Side chains at a nanobody's interface with ribosomal protein L18

An isoleucine on a loop of the target, the 50S ribosomal protein L18 of Auxenochlorella protothecoides, touches all three binding loops (CDRs) of the starting nanobody. Beside it lie aromatic and polar strand residues and a second loop that offers hydrogen bonds. All structures and outcomes here are computer predictions, and none has been measured.

Target: MAGLQKVRPYQLQLFFSNKYAYAQIWKVSGDKHTVAAAASTIEKGLQEGLESTSDKGACARVAQTLAERAQAAGIDTVSWQRKPRQRFHGKVAALVTGLKEAGIKMM

Starting nanobody: EVQLVESGGGLVQAGGSLRLSCAASGSVSNILAMGWYRQAPGKQRVVVASILSDGSTDYSNSVKGRFTISRDNAKNTVYLQMNSLKPEDTAVYYCWLLKETGEFYWGQGTQVTVSS

Numbering is sequential along each chain, not by an antibody scheme. Each round mutates the parent, the best design so far, and is compared with it.

The first round, Leu32Phe in CDR1, leaves the nanobody far less likely to bind, by the model. The leucine packs against the target's Ile42 and Glu43. The variant has no reliable pose, so its contacts cannot explain the drop.

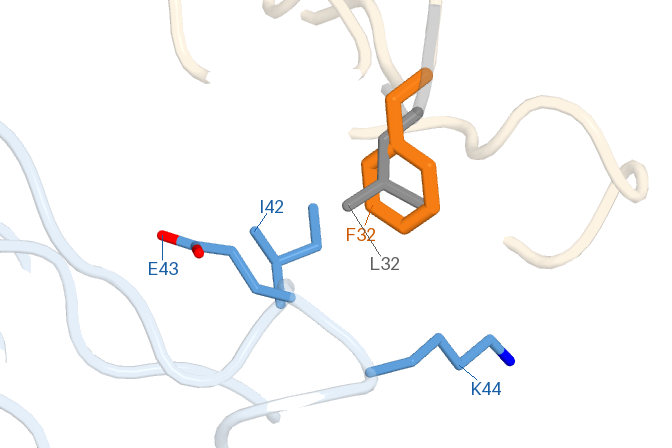
Leu32Phe beside target Ile42, Glu43 and Lys44, with the old side chain gray, the new one orange and the target's residues blue. Here and below, any dashes link polar atoms that lie close in one sampled model; the discussion ignores those that don't recur across predictions.

Leu52Thr/Leu98Ile, in CDR2 and CDR3, raises the predicted chance of binding and becomes the parent. Position 52 keeps the target's Ile42 but leaves its Tyr20, while position 98 shifts from Ile42 to the target's Tyr22. The binder's Ser56 gains a hydrogen bond to target Lys19, and its Leu32 slips off Ile42. Both new side chains branch near the backbone and may fit better, but neither can be credited alone.

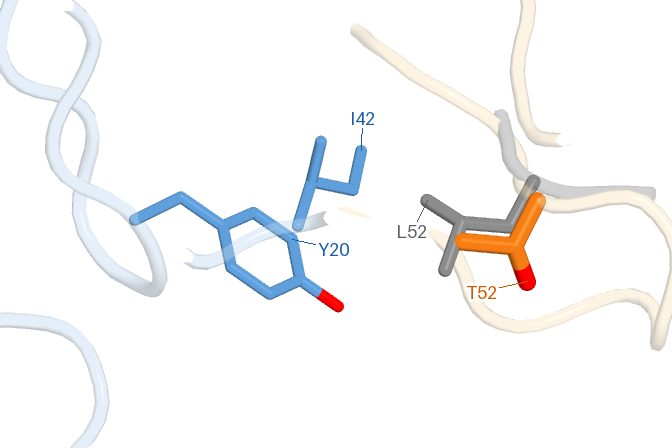
Leu52Thr with target Tyr20 and Ile42.

With Ser50Tyr in CDR2, modelled binding becomes much less likely. The serine only grazes the target's Tyr20, Tyr22 and Ile42, whereas the tyrosine presses on Tyr20 and Ile42. The binder's Leu32 and Ile98 gain contact with Ile42, but Ala33 and Thr52 lose it, and Ser56 loses its hydrogen bond. The ring seems to crowd its neighbours.

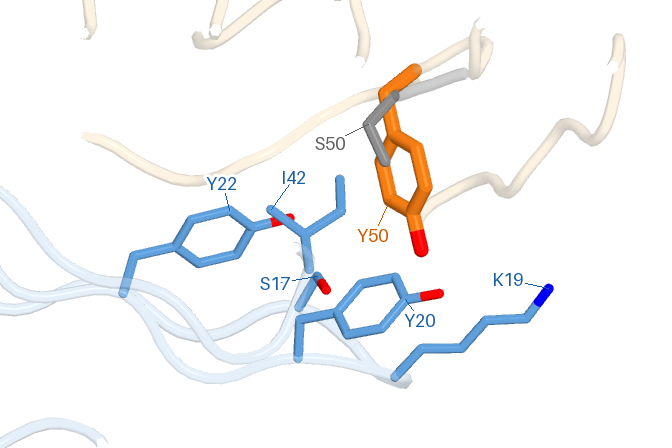
Ser50Tyr among target Ser17, Lys19, Tyr20, Tyr22 and Ile42.

Ser56Gly, also in CDR2, makes no real difference to the model, and the parent stays. The hydrogen bond to target Lys19 goes with the hydroxyl, while the binder's Leu32 returns to target Ile42. That bond appears dispensable.

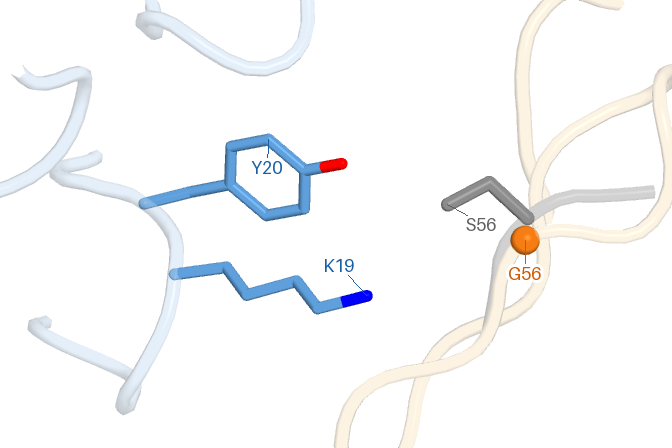
Ser56Gly near target Lys19 and Tyr20.

Gly102Val in CDR3 is predicted to be far less likely to bind. The glycine just brushes the target's Ala38, Glu43 and Arg69, and valine packs against the last two. A branched hydrocarbon may suit these charged neighbours poorly, or strain a loop that needs glycine's flexibility.

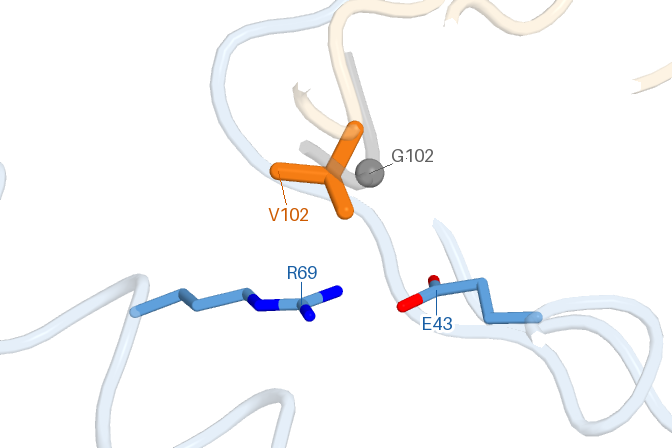
Gly102Val beside target Glu43 and Arg69.

Gly102Asn also lowers the modelled likelihood of binding, though less steeply. Asparagine lies against the target's Arg69 and hydrogen-bonds to it. Polarity may soften the penalty, but both results suggest that a side chain is costly here.

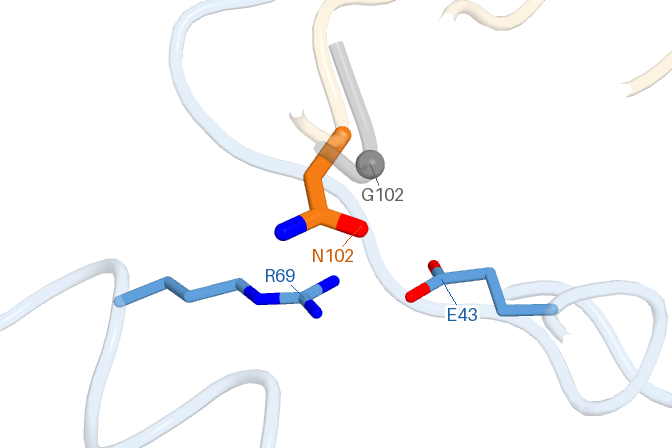
Gly102Asn beside target Glu43 and Arg69.

The model rates Phe104Val, in CDR3, more likely to bind, and it is carried forward. Phenylalanine rests on the target's Gln24 and Val35, valine on its Val35 and Ala38. The binder's Leu32 regains target Ile42, while Tyr37 loses its hydrogen bond to Gln24. A compact nonpolar group plausibly matches this patch of small strand residues better than a ring does.

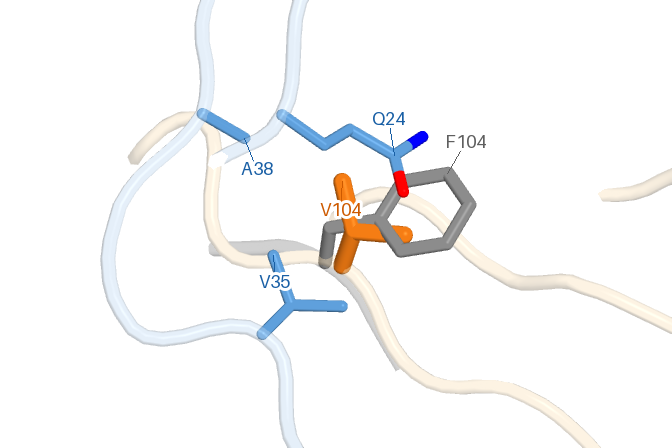
Phe104Val with target Gln24, Val35 and Ala38.

Leu32Tyr in CDR1 sharply cuts the predicted chance of binding. Tyrosine still packs on the target's Ile42 and hydrogen-bonds to its backbone, but gives up Glu43. Framework residues Arg45 and Val47 pick up target Phe15 and Tyr22, respectively, yet these additions do not compensate.

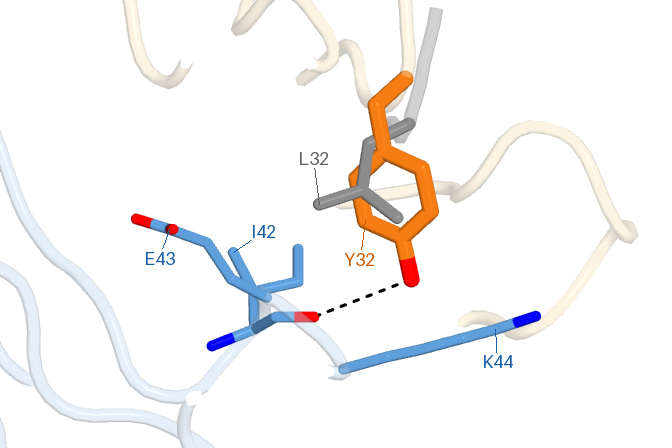
Leu32Tyr beside target Ile42, Glu43 and Lys44.

Leu32Phe, now on the current parent, is again far less likely to bind, by the model. This time the ring can be placed, touching the target's Lys44 as well as Ile42 and Glu43, and the binder's Val47 reaches target Tyr22. The contacts show no obvious fault, but the aromatic variants together suggest that a ring fits here worse than leucine.

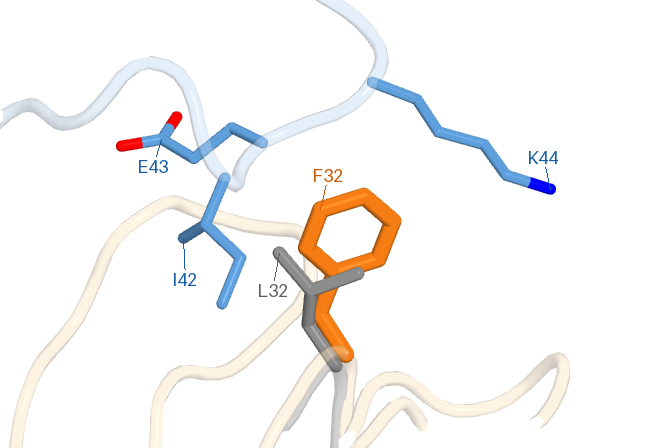
Leu32Phe with target Ile42, Glu43 and Lys44.

For Ser50Leu/Asp58Thr, both in CDR2, the computed prospect of binding falls steeply. The parent's Asp58 hydrogen-bonds to the target's Ser17 and the backbone of Lys19, and packs against Lys19 and Tyr20. The variant cannot be positioned with confidence. Losing that carboxylate, crowding the lightly touching position 50, or both could be responsible.

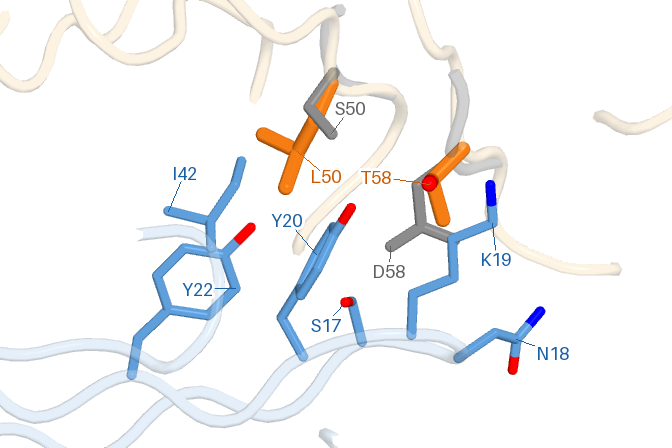
Ser50Leu/Asp58Thr laid onto the parent's pose, with target Ser17, Asn18, Lys19, Tyr20, Tyr22 and Ile42.

Thr101Ala in CDR3 is about as likely to bind as the parent in the model, and is not kept. Threonine skims the target's Arg69, and alanine skims Arg69 and Glu43, while the binder's Trp106 leaves target His33. The threonine side chain seems to contribute little.

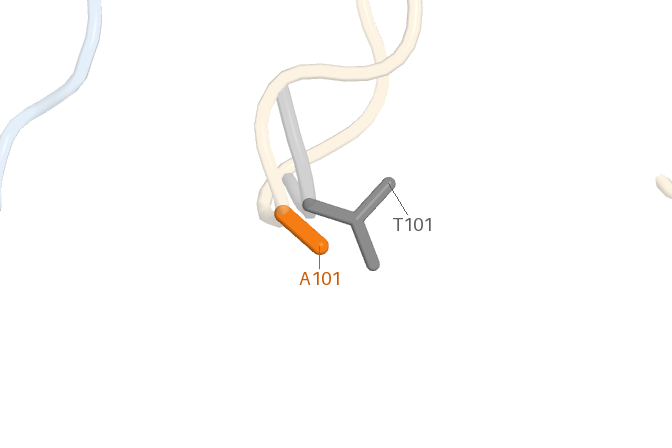
Thr101Ala, with no target residue close enough to draw.

Ala33Gly/Trp96Tyr, in CDR1 and CDR3, makes predicted binding less likely. Glycine lacks the methyl group that rests on the target's Ile42. Tyrosine hydrogen-bonds to target Tyr22, where tryptophan packs, and the binder's Trp106 loses target His33. The missing methyl may matter, but the two effects cannot be separated.

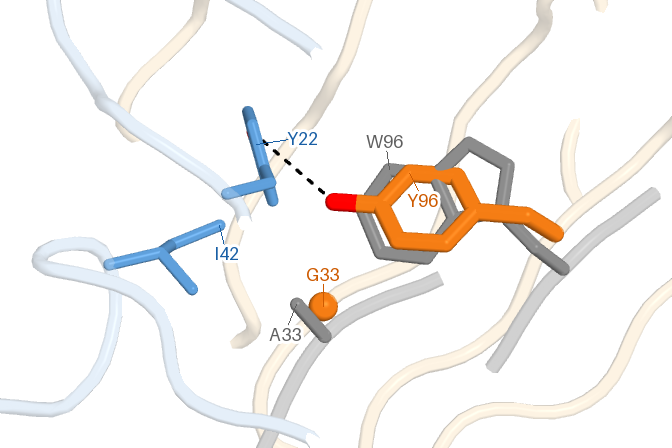
Ala33Gly/Trp96Tyr with target Tyr22 and Ile42.

Thr101Tyr/Val104Leu in CDR3 comes out of the model much less likely to bind. Tyr101 turns a light touch on the target's Arg69 into packing and a backbone hydrogen bond. Leu104 trades packing on target Val35 and Ala38 for a backbone hydrogen bond to Gln24. The binder's Gly102 gains backbone bonds to target Gln24 and Glu43, and its Glu103 meets Val35. The loop appears to rearrange around the larger residues, and its new bonds do not offset the cost.

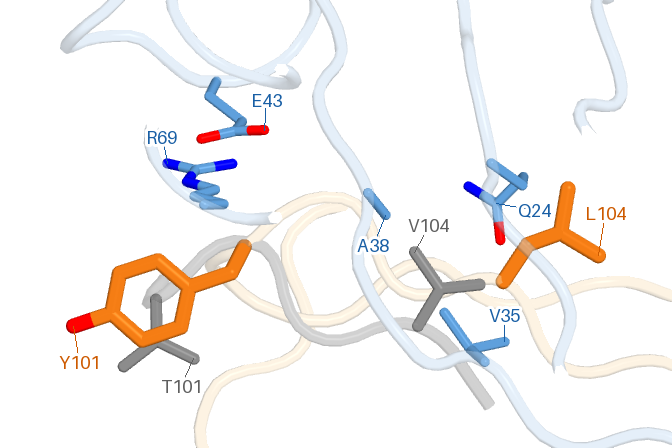
Thr101Tyr/Val104Leu with target Gln24, Val35, Ala38, Glu43 and Arg69.

Ser56Arg/Ile98Leu, in CDR2 and CDR3, greatly reduces the computed likelihood of binding. Arginine swaps the hydrogen bond to target Lys19 for one to Tyr20, and brings its positive charge near the target's Lys44. Leucine leaves target Tyr22 and only skirts Ser40, Ile42 and Glu43. Repulsion and lost packing are both plausible causes.

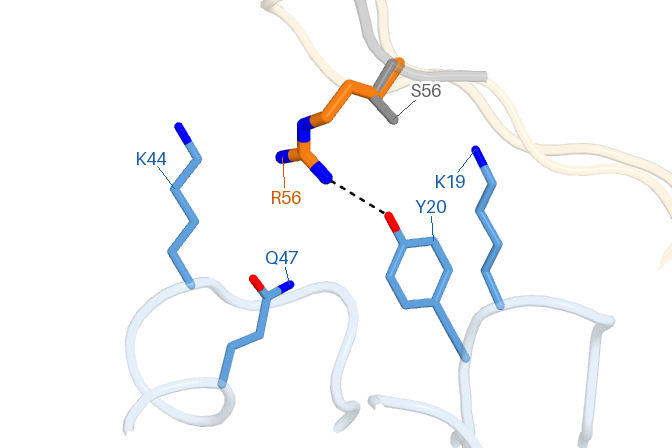
Ser56Arg near target Lys19, Tyr20, Lys44 and Gln47.

Trp96Ser in CDR3 is more likely to bind, by the model, and becomes the parent. Tryptophan packs on the target's Tyr22, whereas serine makes no lasting contact, and the binder's Arg45 gains packing on target Phe15. Removing bulk may let the surfaces settle together, which would fit the absence of a gain in the variant carrying tyrosine here.

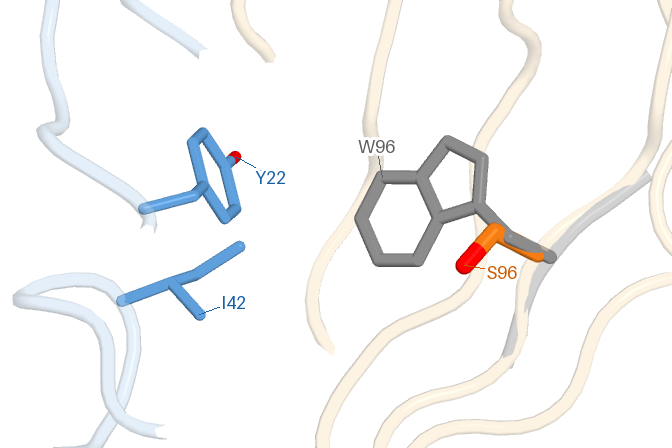
Trp96Ser with target Tyr22 and Ile42.

Thr57Met in CDR2 leaves the prediction essentially unchanged, so threonine stays. Both residues hydrogen-bond to the target's Lys19 through their own backbone, which probably explains why the side chain matters little.

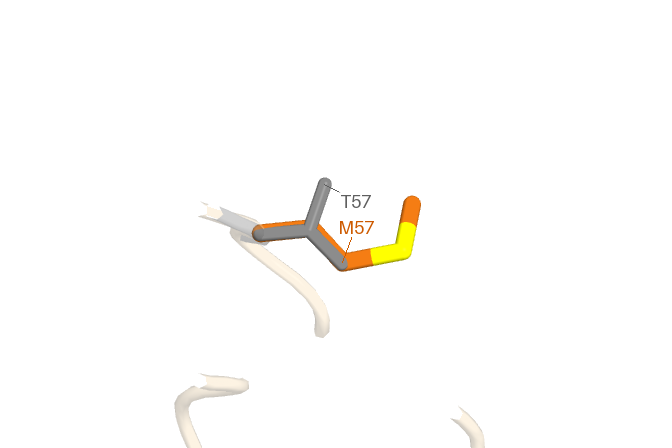
Thr57Met, with no target residue near enough to be shown.

With Asp54Tyr/Asp58Met in CDR2, the nanobody is far less likely to bind in the model. The pair removes Asp54's salt bridge to target Lys44 and the Asp58 carboxylate that bonds to target Ser17 and Lys19. No dependable pose emerges. Both variants lacking Asp58 behave this way, which hints at its importance, although each carries a second mutation.

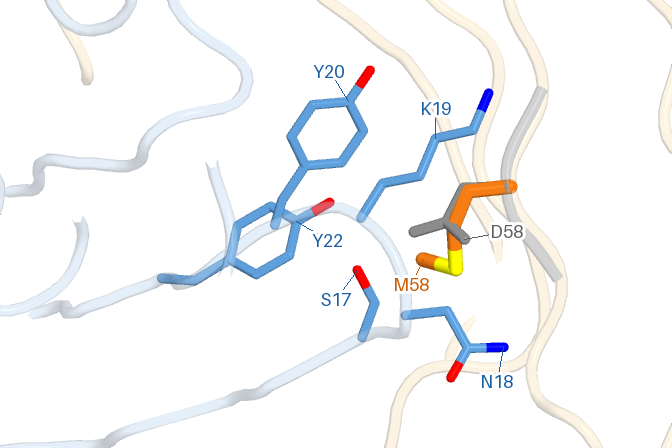
Asp58Met laid onto the parent's pose, with target Ser17, Asn18, Lys19, Tyr20 and Tyr22.

Ser50Gly in CDR2 is neither more nor less likely to bind, by the model, and the parent stands. Serine's faint contacts with the target's Tyr20, Tyr22 and Ile42 vanish, and the binder's Asp58 stops packing on Tyr20. Set beside the tyrosine and leucine variants, this suggests that small size matters more here than the hydroxyl.

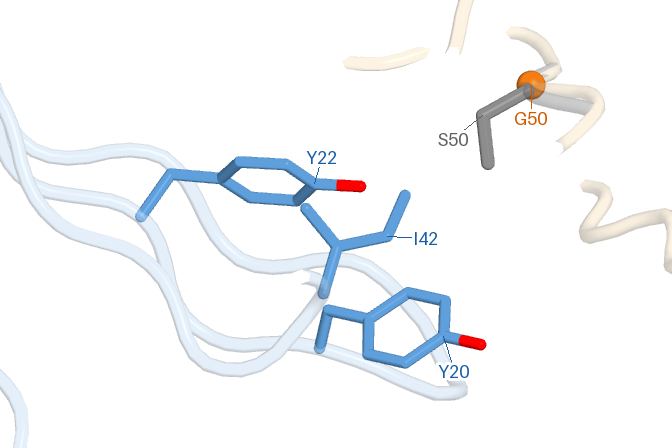
Ser50Gly near target Tyr20, Tyr22 and Ile42.

The best design carries Leu52Thr/Trp96Ser/Leu98Ile/Phe104Val. It is predicted to be far more likely to bind than the starting nanobody, with a confidently modelled interface.

Final nanobody: EVQLVESGGGLVQAGGSLRLSCAASGSVSNILAMGWYRQAPGKQRVVVASITSDGSTDYSNSVKGRFTISRDNAKNTVYLQMNSLKPEDTAVYYCSLIKETGEVYWGQGTQVTVSS

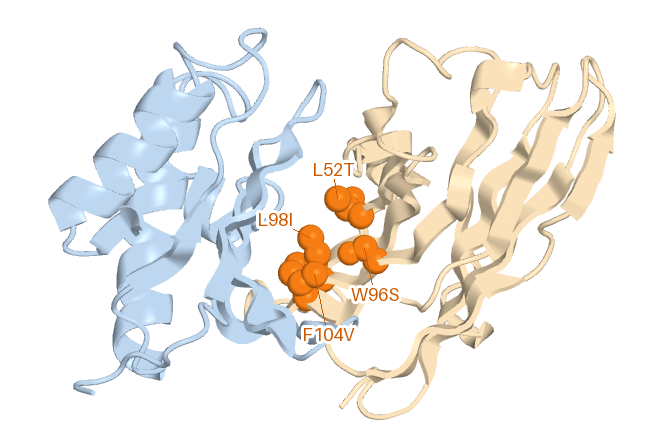
The final complex, with the target pale blue, the binder pale orange and the side chains that differ from the start as orange spheres.

For this target, the predictions favor modest side chains around its Ile42, supplied by the binder's Leu32, Ala33 and Thr52, with serine or glycine at 50. In CDR3 they favor Ile98 against target Tyr22, a small residue at 96, glycine at 102, and a compact Val104 over target Gln24, Val35 and Ala38.

They also favor keeping the polar contacts of CDR2: Asp54 with target Lys44, and Asp58 with target Ser17 and Lys19. The backbones of binder residues 57 and 59, along with framework Asn61, hold the target's Asn18 and Lys19 loop. Framework Tyr37, Arg45 and Trp106 cover target Phe15, with Trp106 also reaching Gln24 and Trp26, though these positions go unmutated.

Binder positions 56, 57 and 101 tolerate some change. The predictions argue against rings at 32 and 50, side chains at 102 and, less certainly, replacing Asp58, enlarging 101 and 104 together, or placing positive charge near the target's Lys44. Here, the model tends to reward a side chain that fits over one that simply adds contacts.